The target is 3-phospho-D-glycerate guanylyltransferase from Gammaproteobacteria.

Target sequence: MLHAVLPLKDLVAAKTRLSGLLGPSERRALMQAMAEDVLSVLSSHPALAQVWLVSDDPGAGLLAGHFGVCHLPESTLACSGLNTVLQAACARVAAAGAERIMVLHADLPWLQATDIDRALAQQTRQGGLLIAPDRSAQGTNLLLFEAAATPQFRFGRDSCRRHREGTGSFSLLQRGGIAADIDEPRDIADLLAASAIGAATSAWLDQPGLRQRLTVAVNALGLAITANTRDSTRSGEGDA

Starting minibinder sequence: HRSRDRRKVVIEIDSPAFVLPSLSMMDPNEDIEVRVEGGPPLQYRTRLDDDGYVEVFDENGRKVARFRAQD

Predicted starting complex, target first:
Amino acid sequence: MLHAVLPLKDLVAAKTRLSGLLGPSERRALMQAMAEDVLSVLSSHPALAQVWLVSDDPGAGLLAGHFGVCHLPESTLACSGLNTVLQAACARVAAAGAERIMVLHADLPWLQATDIDRALAQQTRQGGLLIAPDRSAQGTNLLLFEAAATPQFRFGRDSCRRHREGTGSFSLLQRGGIAADIDEPRDIADLLAASAIGAATSAWLDQPGLRQRLTVAVNALGLAITANTRDSTRSGEGDA
Amino acid sequence: HRSRDRRKVVIEIDSPAFVLPSLSMMDPNEDIEVRVEGGPPLQYRTRLDDDGYVEVFDENGRKVARFRAQD
């Protein structure tokens, strides 16, 4: 049985690196939209037996209910900090019957069902810890592993290397739909140029005047918006 | 026993643009298979040079990358 664990930080305080482009309510709405798109992919995926939204955000219970996923409040785990919370959450998920666990971030608006399929196929083939890095291959956006071999989580600075060093057996998966998280102004430039993103994030971006305002702001920062299709071979169908 | 034995690493990627970023994360003494979606598998080997850099070689023995080992 495969389970997914999705940590979600307080949406009000989310994405402070974007404060030069987006006001607090806009940042909250963006994070909500991306979380909805990721949850849509996970909750409809036939290989996933359970999805666990790990969050103390006040809206997390309603969000989990909307997608029919399990809400696990961080406060019930009697610990703090992302890595410690994930250790406790994955122990709970394993006790609930998970044989494999997928941990991933909620800010992946390009995530598609095929990204999940390829992660599963590779971990089945290679065994050990599957690590899917961010665009720079320095951070970590997804881990997949057998529950009995839950790794020591090392999210944070240089997390990809730290996760590799903490395990005896790993493989790597670098896919655009997993690598492309939204955290800083350059990522907004990529989002404006995107041709295939999740529906909730697309609707957020299509609010009246927002796309034009962000285009001006991104250009003023010297972040050229290139018509750079993130992956033209994917044809843009999300199974969200 | 020895963590320095040559490790086989498999990397799957969905775009050639990820090849160099993925290789920049490799350790010395690895045999690396890169599976690019829509293409044949590519083979690389790494070693540590005398200056503490990781060098990456393709199937033809050509050096395709050199980067400082991350601390």
């Amino acid at each position: 049985m495969l389970h997914a664990v999705l940590p979600l930080k307080d949406l009000v305080a989310a994405k402070t690196r974007l404060s030069g482009l987006l006001g607090p309510s806009e940042r909250r709405a963006l994070m909500q939209a991306m979380a909805e798109d990721v949850l849509s992919v996970l909750s409809s995926h036939p290989a996933l037996a359970q999805v666990w939204l790990v969050s103390d955000d006040p809206g997390a219970g309603l969000l989990a209910g909307h997608f029919g996923v399990c809400h696990l409040p961080e406060s019930t785990l009697a610990c703090s900090g992302l890595n410690t919370v994930l250790q406790a959450a994955c122990a709970r998920v394993a006790a609930a019957g998970a044989e494999r666990i997928m941990v991933l971030h909620a800010d992946l608006p390009w995530l598609q069902a095929t990204d999940i399929d390829r992660a599963l196929a590779q971990q089945t083939r290679q065994g050990g810890l599957l690590i899917a890095p961010d665009r720079s291959a320095q951070g970590t956006n997804l881990l997949l592993f057998e529950a009995a071999a839950t790794p020591q989580f090392r999210f944070g600075r240089d997390s990809c290397r730290r996760h590799r060093e903490g395990t005896g057996s790993f493989s790597l998966l670098q896919r655009g739909g997993i690598a492309a998280d939204i955290d800083e102004p350059r990522d907004i430039a990529d989002l404006l140029a995107a041709s295939a993103i999740g529906a909730a994030t697309s609707a957020w971006l299509d609010q009246p005047g927002l796309r034009q305002r962000l285009t001006v702001a991104v250009n003023a920062l010297g972040l050229a918006i290139t018509a750079n299709t993130r992956d033209s071979t994917r044809s843009g169908e999300g199974d969200a | 026993h020895r963590s320095r034995d040559r490790r086989k690493v498999v990397i799957e990627i969905d775009s050639p643009a990820f090849v160099l970023p993925s290789l920049s994360m490799m350790d010395p003494n690895e045999d690396i298979e890169v599976r690019v979606e829509g293409g044949p598998p590519l083979q690389y080997r790494t070693r540590l040079d005398d200056d503490g850099y990781v060098e990456v070689f393709d199937e033809n023995g050509r050096k395709v990358a050199r980067f400082r080992a991350q601390d």

All structures and binding effects described here are computed predictions, not experimental measurements.

The first design changes the binder's aspartate 14 to leucine, and predicted affinity decreases sharply. Asp14 sits in a loop, where it hydrogen-bonds to the backbone of target Gln174 and Gly176 and rests against Arg175. Leucine removes a possible repulsion from target Asp115, yet the binder can no longer be placed reliably, which suggests that the loop needs its small polar side chain. The starting design remains the baseline.

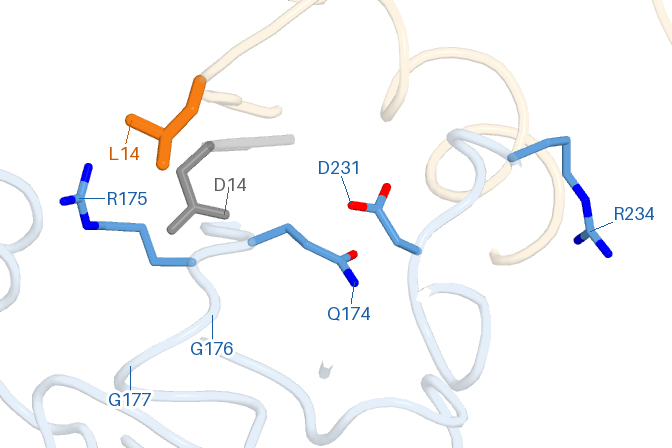
Aspartate 14 (gray) to leucine (orange), with target residues in blue, including Gln174, Arg175 and Gly176. Each close-up shows one of several predicted models, with close polar atoms joined by dashes; the discussion ignores those that don't recur across predictions.

Changing arginine 7 to alanine, valine 10 to leucine and phenylalanine 18 to arginine is predicted to be severely damaging. In the baseline, Arg7 and Val10 on the binder's first strand lie against target Phe170 and Gln126 respectively, while Phe18 on its helix grazes target Gln174 and Gly176. No dependable complex emerges, so the loss cannot be traced to one substitution.

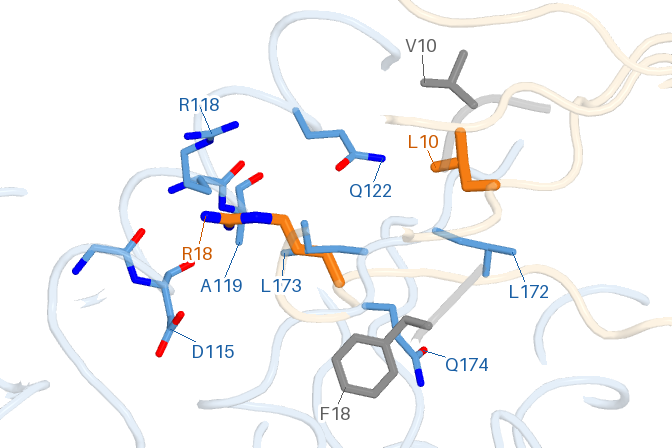
Valine 10 to leucine and phenylalanine 18 to arginine, overlaid on the baseline pose, with target Arg118, Gln122, Leu172 and Gln174.

With phenylalanine 18 to tyrosine alone, the design is predicted to bind better. The ring that only grazed target Gln174 and Gly176 now settles against both. Tyrosine keeps the aromatic surface and adds a hydroxyl, which may suit this fairly polar patch. This design becomes the baseline.

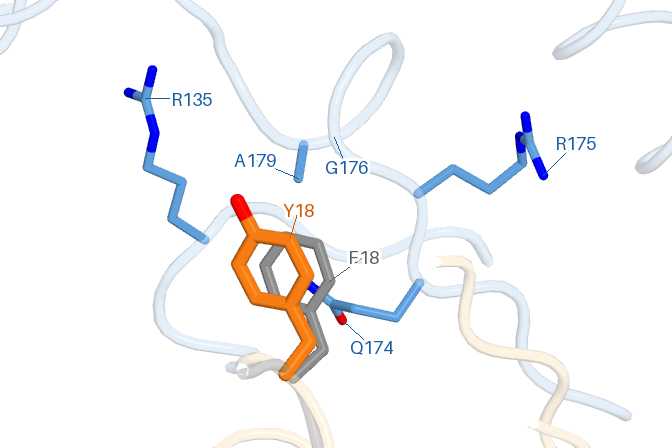
Phenylalanine 18 to tyrosine, with target Gln174, Arg175, Gly176 and Ala179.

The next design combines isoleucine 11 to valine, serine 22 to leucine, methionine 25 to glutamine and glutamate 37 to aspartate. Computed binding goes up substantially. On the binder's helix, Ser22 hardly reached the target, whereas Leu22 meets target Ala137, Leu172 and Gln174, plausibly filling a gap. Gln25 keeps the backbone hydrogen bond to target Arg164 and trades contacts with nonpolar Pro133 and Leu172 for polar Gln138. The binder's Val11 still touches target Leu172, while its shorter Asp37 loses salt bridges to target Arg118 and Arg175. No substitution can be credited alone, and all four enter the baseline.

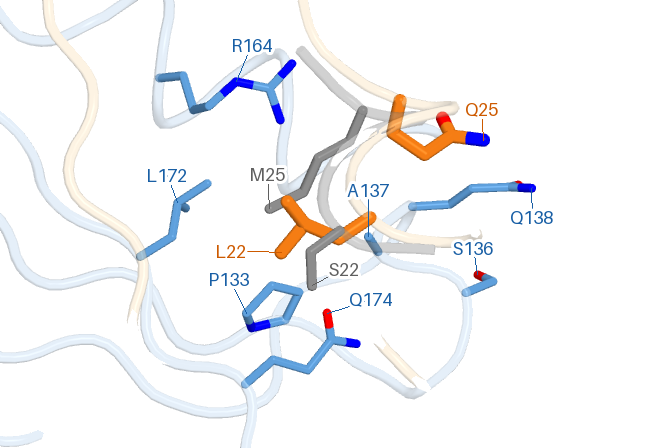
Methionine 25 to glutamine and serine 22 to leucine, with target Ala137, Gln138, Leu172 and Gln174.

A design with valine 10 to alanine, valine 11 to arginine, aspartate 14 to threonine and glutamine 70 to valine is expected to be a much weaker binder. It has no trustworthy modelled position. Possible causes include putting a charge against the target's hydrophobic Leu172 and again disturbing the binder's loop at Asp14.

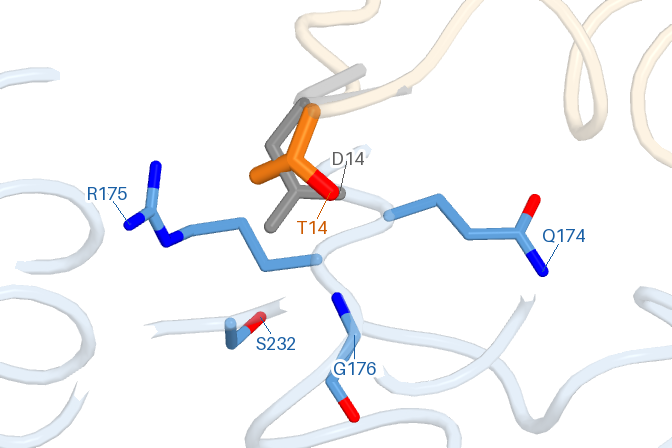
Aspartate 14 to threonine, overlaid on the baseline pose, with target Gln174, Arg175 and Gly176.

Changing histidine 1 to asparagine, arginine 7 to lysine, valine 19 to isoleucine and glutamine 25 to asparagine leaves predicted affinity about the same. Binder positions 1 and 19 make no lasting target contact, and Lys7 lies against target Phe170 as arginine did. Asn25 gives up target Gln138 but hydrogen-bonds to the backbone of Ser136. These conservative substitutions are not carried forward.

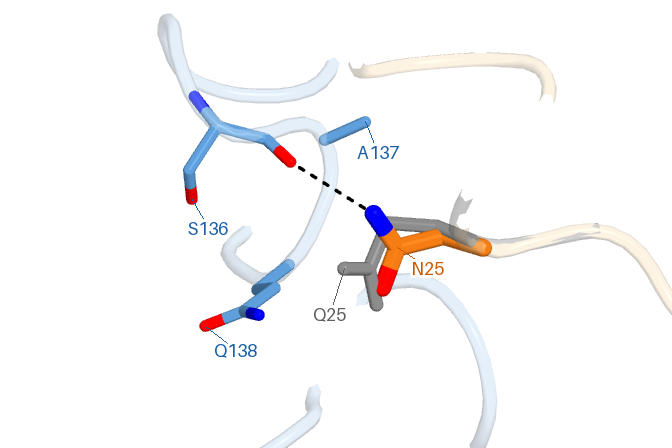
Glutamine 25 to asparagine, with target Ser136, Ala137 and Gln138.

On its own, glutamine 25 to leucine makes computed binding go down steeply. Leucine retains the contact with target Ala137 and the backbone hydrogen bond to Arg164, but loses Gln138. The binder's Tyr18, Leu22 and Met26 also lose some packing. A branched, nonpolar side chain seems to fit this target loop poorly and may unsettle the binder's helix.

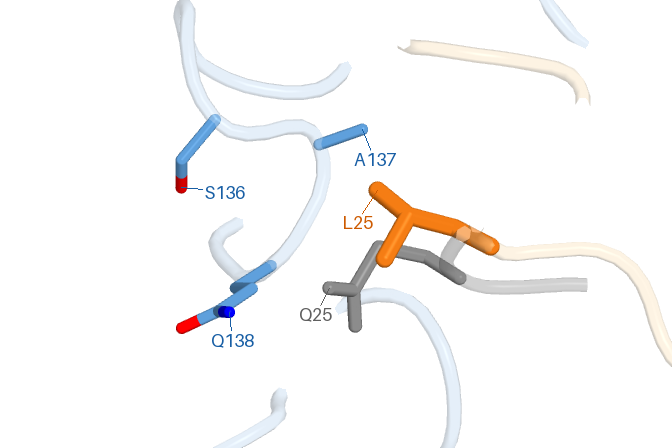
Glutamine 25 to leucine, with target Ser136, Ala137 and Gln138.

Together, valine 11 to alanine, leucine 22 to methionine and glutamine 25 to asparagine are predicted to be tolerated, with no clear gain. Ala11 scarcely reaches target Leu172 and Met22 loses target Ala137, while Asn25 again bonds to the backbone of target Ser136. The new bond may offset the thinner packing. The baseline is unchanged.

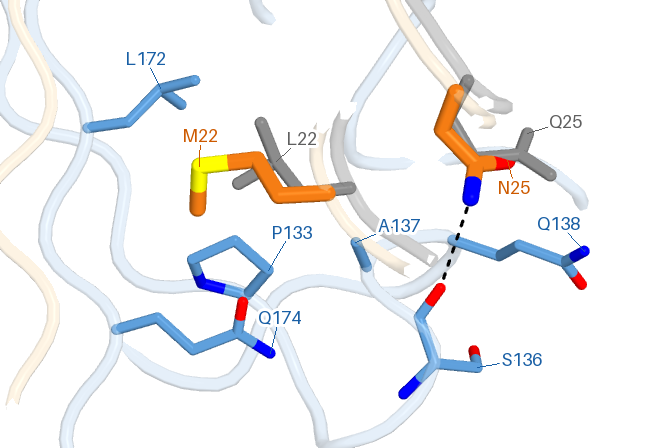
Glutamine 25 to asparagine and leucine 22 to methionine, with target Ser136, Ala137, Leu172 and Gln174.

With arginine 7 to methionine, tyrosine 18 to leucine and glutamine 25 to leucine, the design is predicted to bind far worse. The binder shifts on the target: Met7 leaves target Phe170, and Leu18 keeps only a glancing contact with target Gln174 where the aromatic ring covered a broader patch. Leu25 was already unfavorable alone, so the cost of the other two substitutions is uncertain.

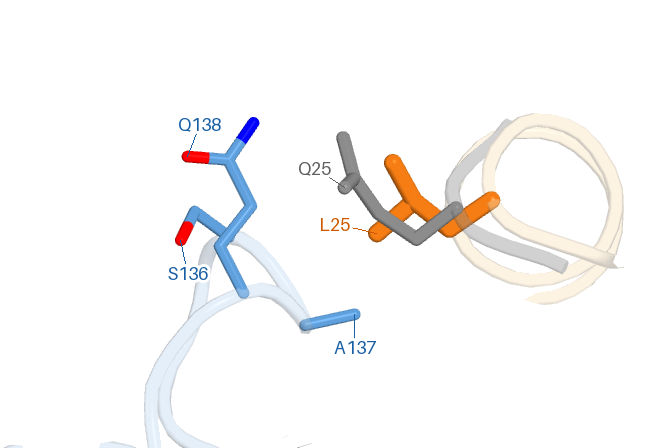
Glutamine 25 to leucine, shown beside target Ser136, Ala137 and Gln138.

Another design changes valine 11 to isoleucine, glutamate 12 to glutamine, glycine 38 to glutamate and glutamine 70 to glutamate. Predicted affinity decreases. On the binder's first strand, neutral Gln12 preserves the backbone hydrogen bonds to target Leu172 and Gln174 but loses the salt bridge to Arg125. That loss may contribute, and a new bridge from binder Glu38 to target Arg118 does not rescue the design.

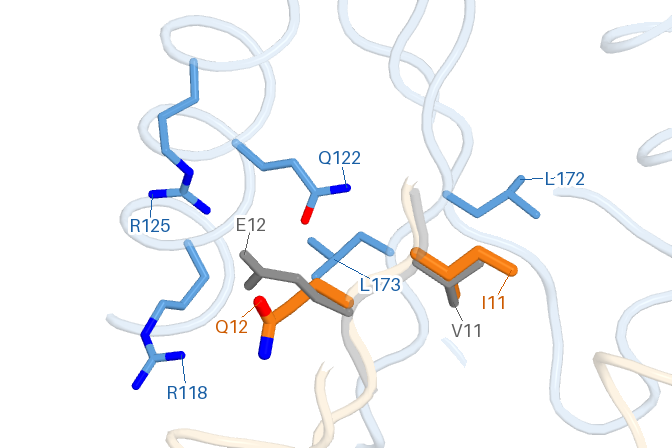
Glutamate 12 to glutamine and valine 11 to isoleucine, with target Arg118, Gln122, Arg125 and Leu172.

Combining valine 11 to glycine, glutamate 12 to threonine, aspartate 14 to glutamine and glutamate 30 to tryptophan is predicted to be very damaging. The backbone hydrogen bonds survive, and Trp30 on the binder's second strand gains contact with target Arg164 and Phe170. However, Gly11 has no side chain to cover target Leu172, and Thr12 cannot form the salt bridge to target Arg125. Backbone pairing apparently needs support from the side chains.

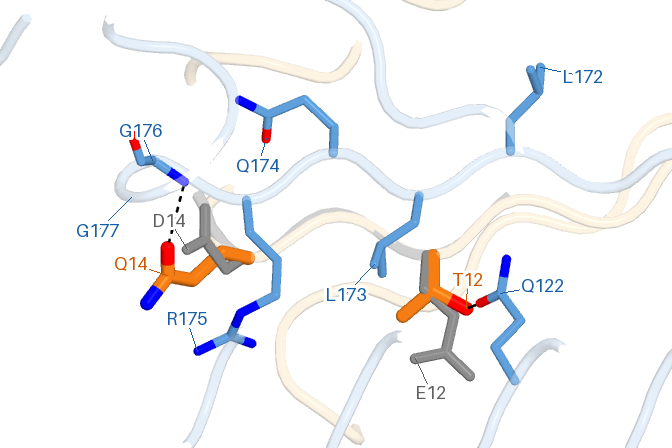
Glutamate 12 to threonine and aspartate 14 to glutamine, with target Gln122, Leu172, Gln174 and Arg175.

Changing aspartate 71 to asparagine leaves computed binding essentially level. This terminal binder residue has no persistent target contact in either form. Salt bridges appear elsewhere, from binder Glu12 to target Arg118 and binder Asp27 to target Arg161, but bring no evident benefit, and the substitution is not kept.

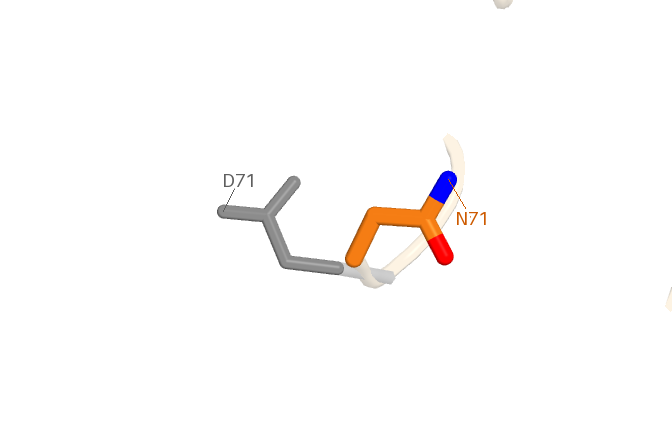
Aspartate 71 to asparagine, with no target residue near enough to show.

With glutamate 12 to tryptophan, the design is expected to be a weaker binder. Tryptophan keeps the backbone pairing and lies against target Gln122 and Arg125, but cannot complement the arginine's positive charge. Because this substitution stands alone, it is firmer evidence that charge serves this position better than bulk.

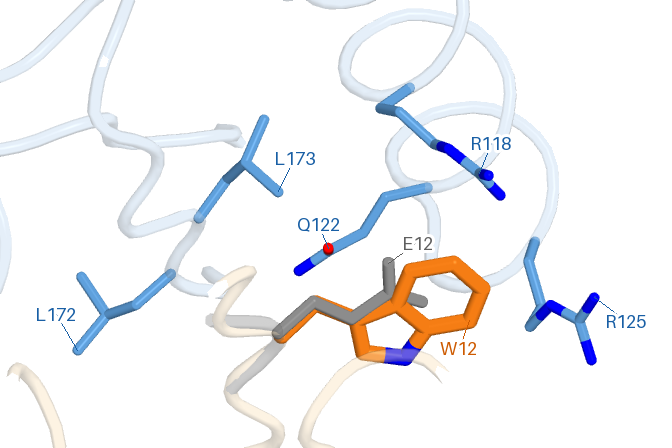
Glutamate 12 to tryptophan, with target Arg118, Gln122 and Arg125.

Serine 24 to aspartate is predicted to be tolerated, with little change in binding. Neither side chain engages the target consistently from this spot on the binder's helix. Polar contacts appear elsewhere with target Arg118 and Arg161, again without clear benefit, so the baseline keeps serine.

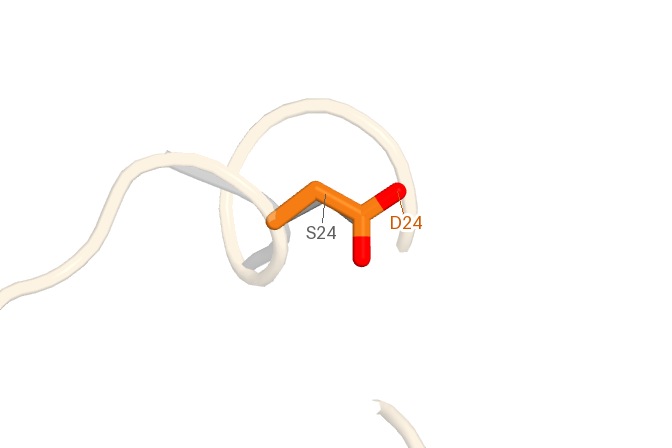
Serine 24 to aspartate, with no target residue close enough to draw.

For leucine 22 to methionine, glutamine 25 to asparagine, glutamate 30 to leucine and glutamine 70 to lysine, predicted affinity holds roughly steady. Met22 offers hydrophobic contact to target Pro133 and Leu172, Asn25 stays against target Ala137, and Leu30 makes no stable contact. Lys70, near the binder's end, adds a salt bridge to target Asp158, but the combination shows no net gain and is set aside.

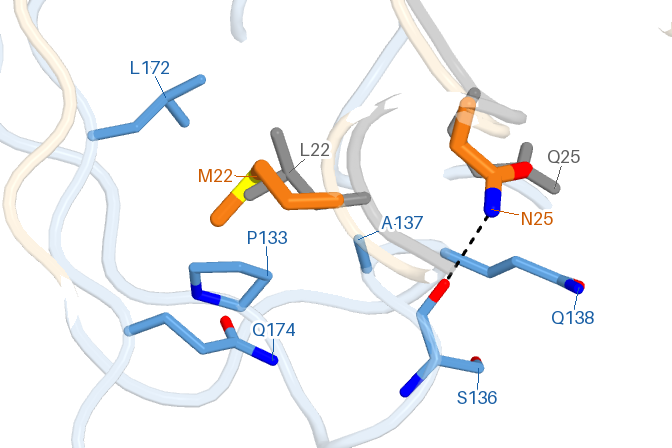
Leucine 22 to methionine and glutamine 25 to asparagine, with target Pro133, Ala137, Leu172 and Gln174.

Changing glutamate 12 to lysine, aspartate 14 to valine, tyrosine 18 to glutamate and glutamate 30 to glutamine sends computed binding far down. No reliable complex is available to inspect. Judging from the baseline, binder Lys12 would face the like charge of target Arg125, while the binder also loses its loop aspartate and the aromatic ring at position 18.

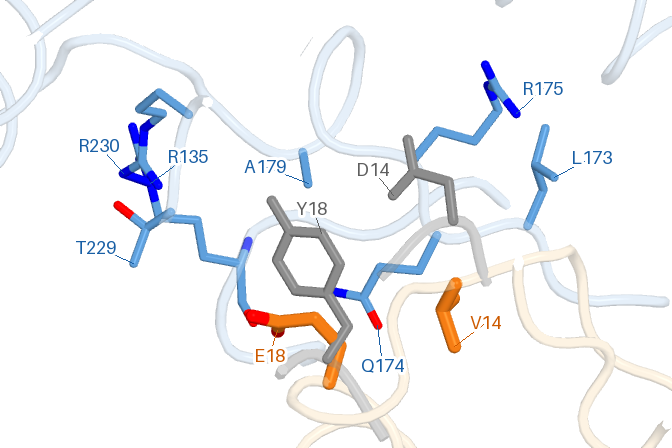
Tyrosine 18 to glutamate and aspartate 14 to valine, overlaid on the baseline pose, with target Gln174, Arg175 and Ala179.

A design carrying arginine 7 to lysine, valine 10 to leucine, glutamate 12 to proline and leucine 22 to phenylalanine is predicted to bind much worse. Its placement is too uncertain to reveal contacts. Proline is a reasonable suspect because it lacks both the negative charge and the backbone amide hydrogen that binder Glu12 uses in pairing with the target strand.

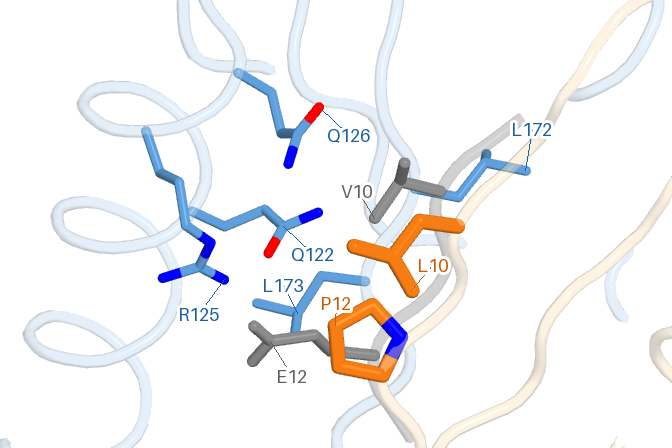
Glutamate 12 to proline and valine 10 to leucine, with target Gln122, Arg125, Gln126 and Leu172.

Changing isoleucine 13 to methionine, tyrosine 18 to phenylalanine and glutamine 70 to lysine is predicted to be advantageous. Met13, like isoleucine, only brushes target Gln174. Phe18 keeps the ring's contacts and adds target Arg175, while Lys70 stays against target Arg161 and gains a salt bridge to Asp158. The cause is unresolved, since tyrosine outperformed phenylalanine in the starting design and Lys70 appeared earlier in a neutral combination. All three substitutions are kept.

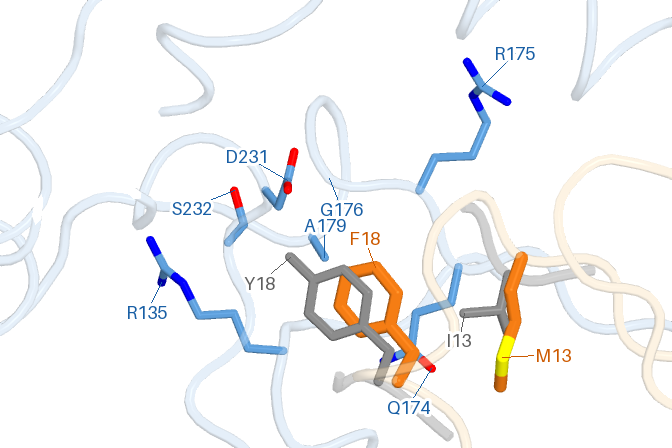
Tyrosine 18 to phenylalanine and isoleucine 13 to methionine, with target Gln174, Arg175, Gly176 and Ala179.

This design is the best overall. Its interface is modelled with confidence, and it is predicted to bind far better than the starting design.

Final sequence: HRSRDRRKVVVEMDSPAFVLPLLSQMDPNEDIEVRVDGGPPLQYRTRLDDDGYVEVFDENGRKVARFRAKD

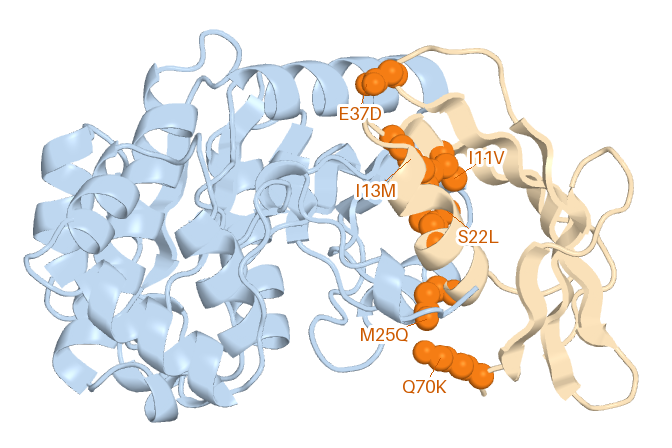
The whole final complex, with the target pale blue, the binder pale orange and side chains that differ from the start as orange spheres.

Against this target, the predictions favor a binder whose positions 10, 12 and 14 pair through their backbone with target Leu172 and Gln174. Binder position 12 does best as glutamate, facing target Arg118 and Arg125, and position 14 as aspartate, beside target Gly176. Along the same binder strand, Arg7 and the nonpolar Val9 and Val11 cover target Phe170 and Leu172.

On the binder's helix, the predictions favor an aromatic ring at 18 and a polar amide, glutamine or asparagine, at 25 beside target Ala137. Leucine or methionine at 22 also appears suitable, as does lysine at 70 in the binder's tail, though both are seen only in combinations. The changes to avoid are replacing Glu12 or Asp14, putting leucine at 25 and, less certainly, removing the ring at 18 or placing glycine or arginine at 11.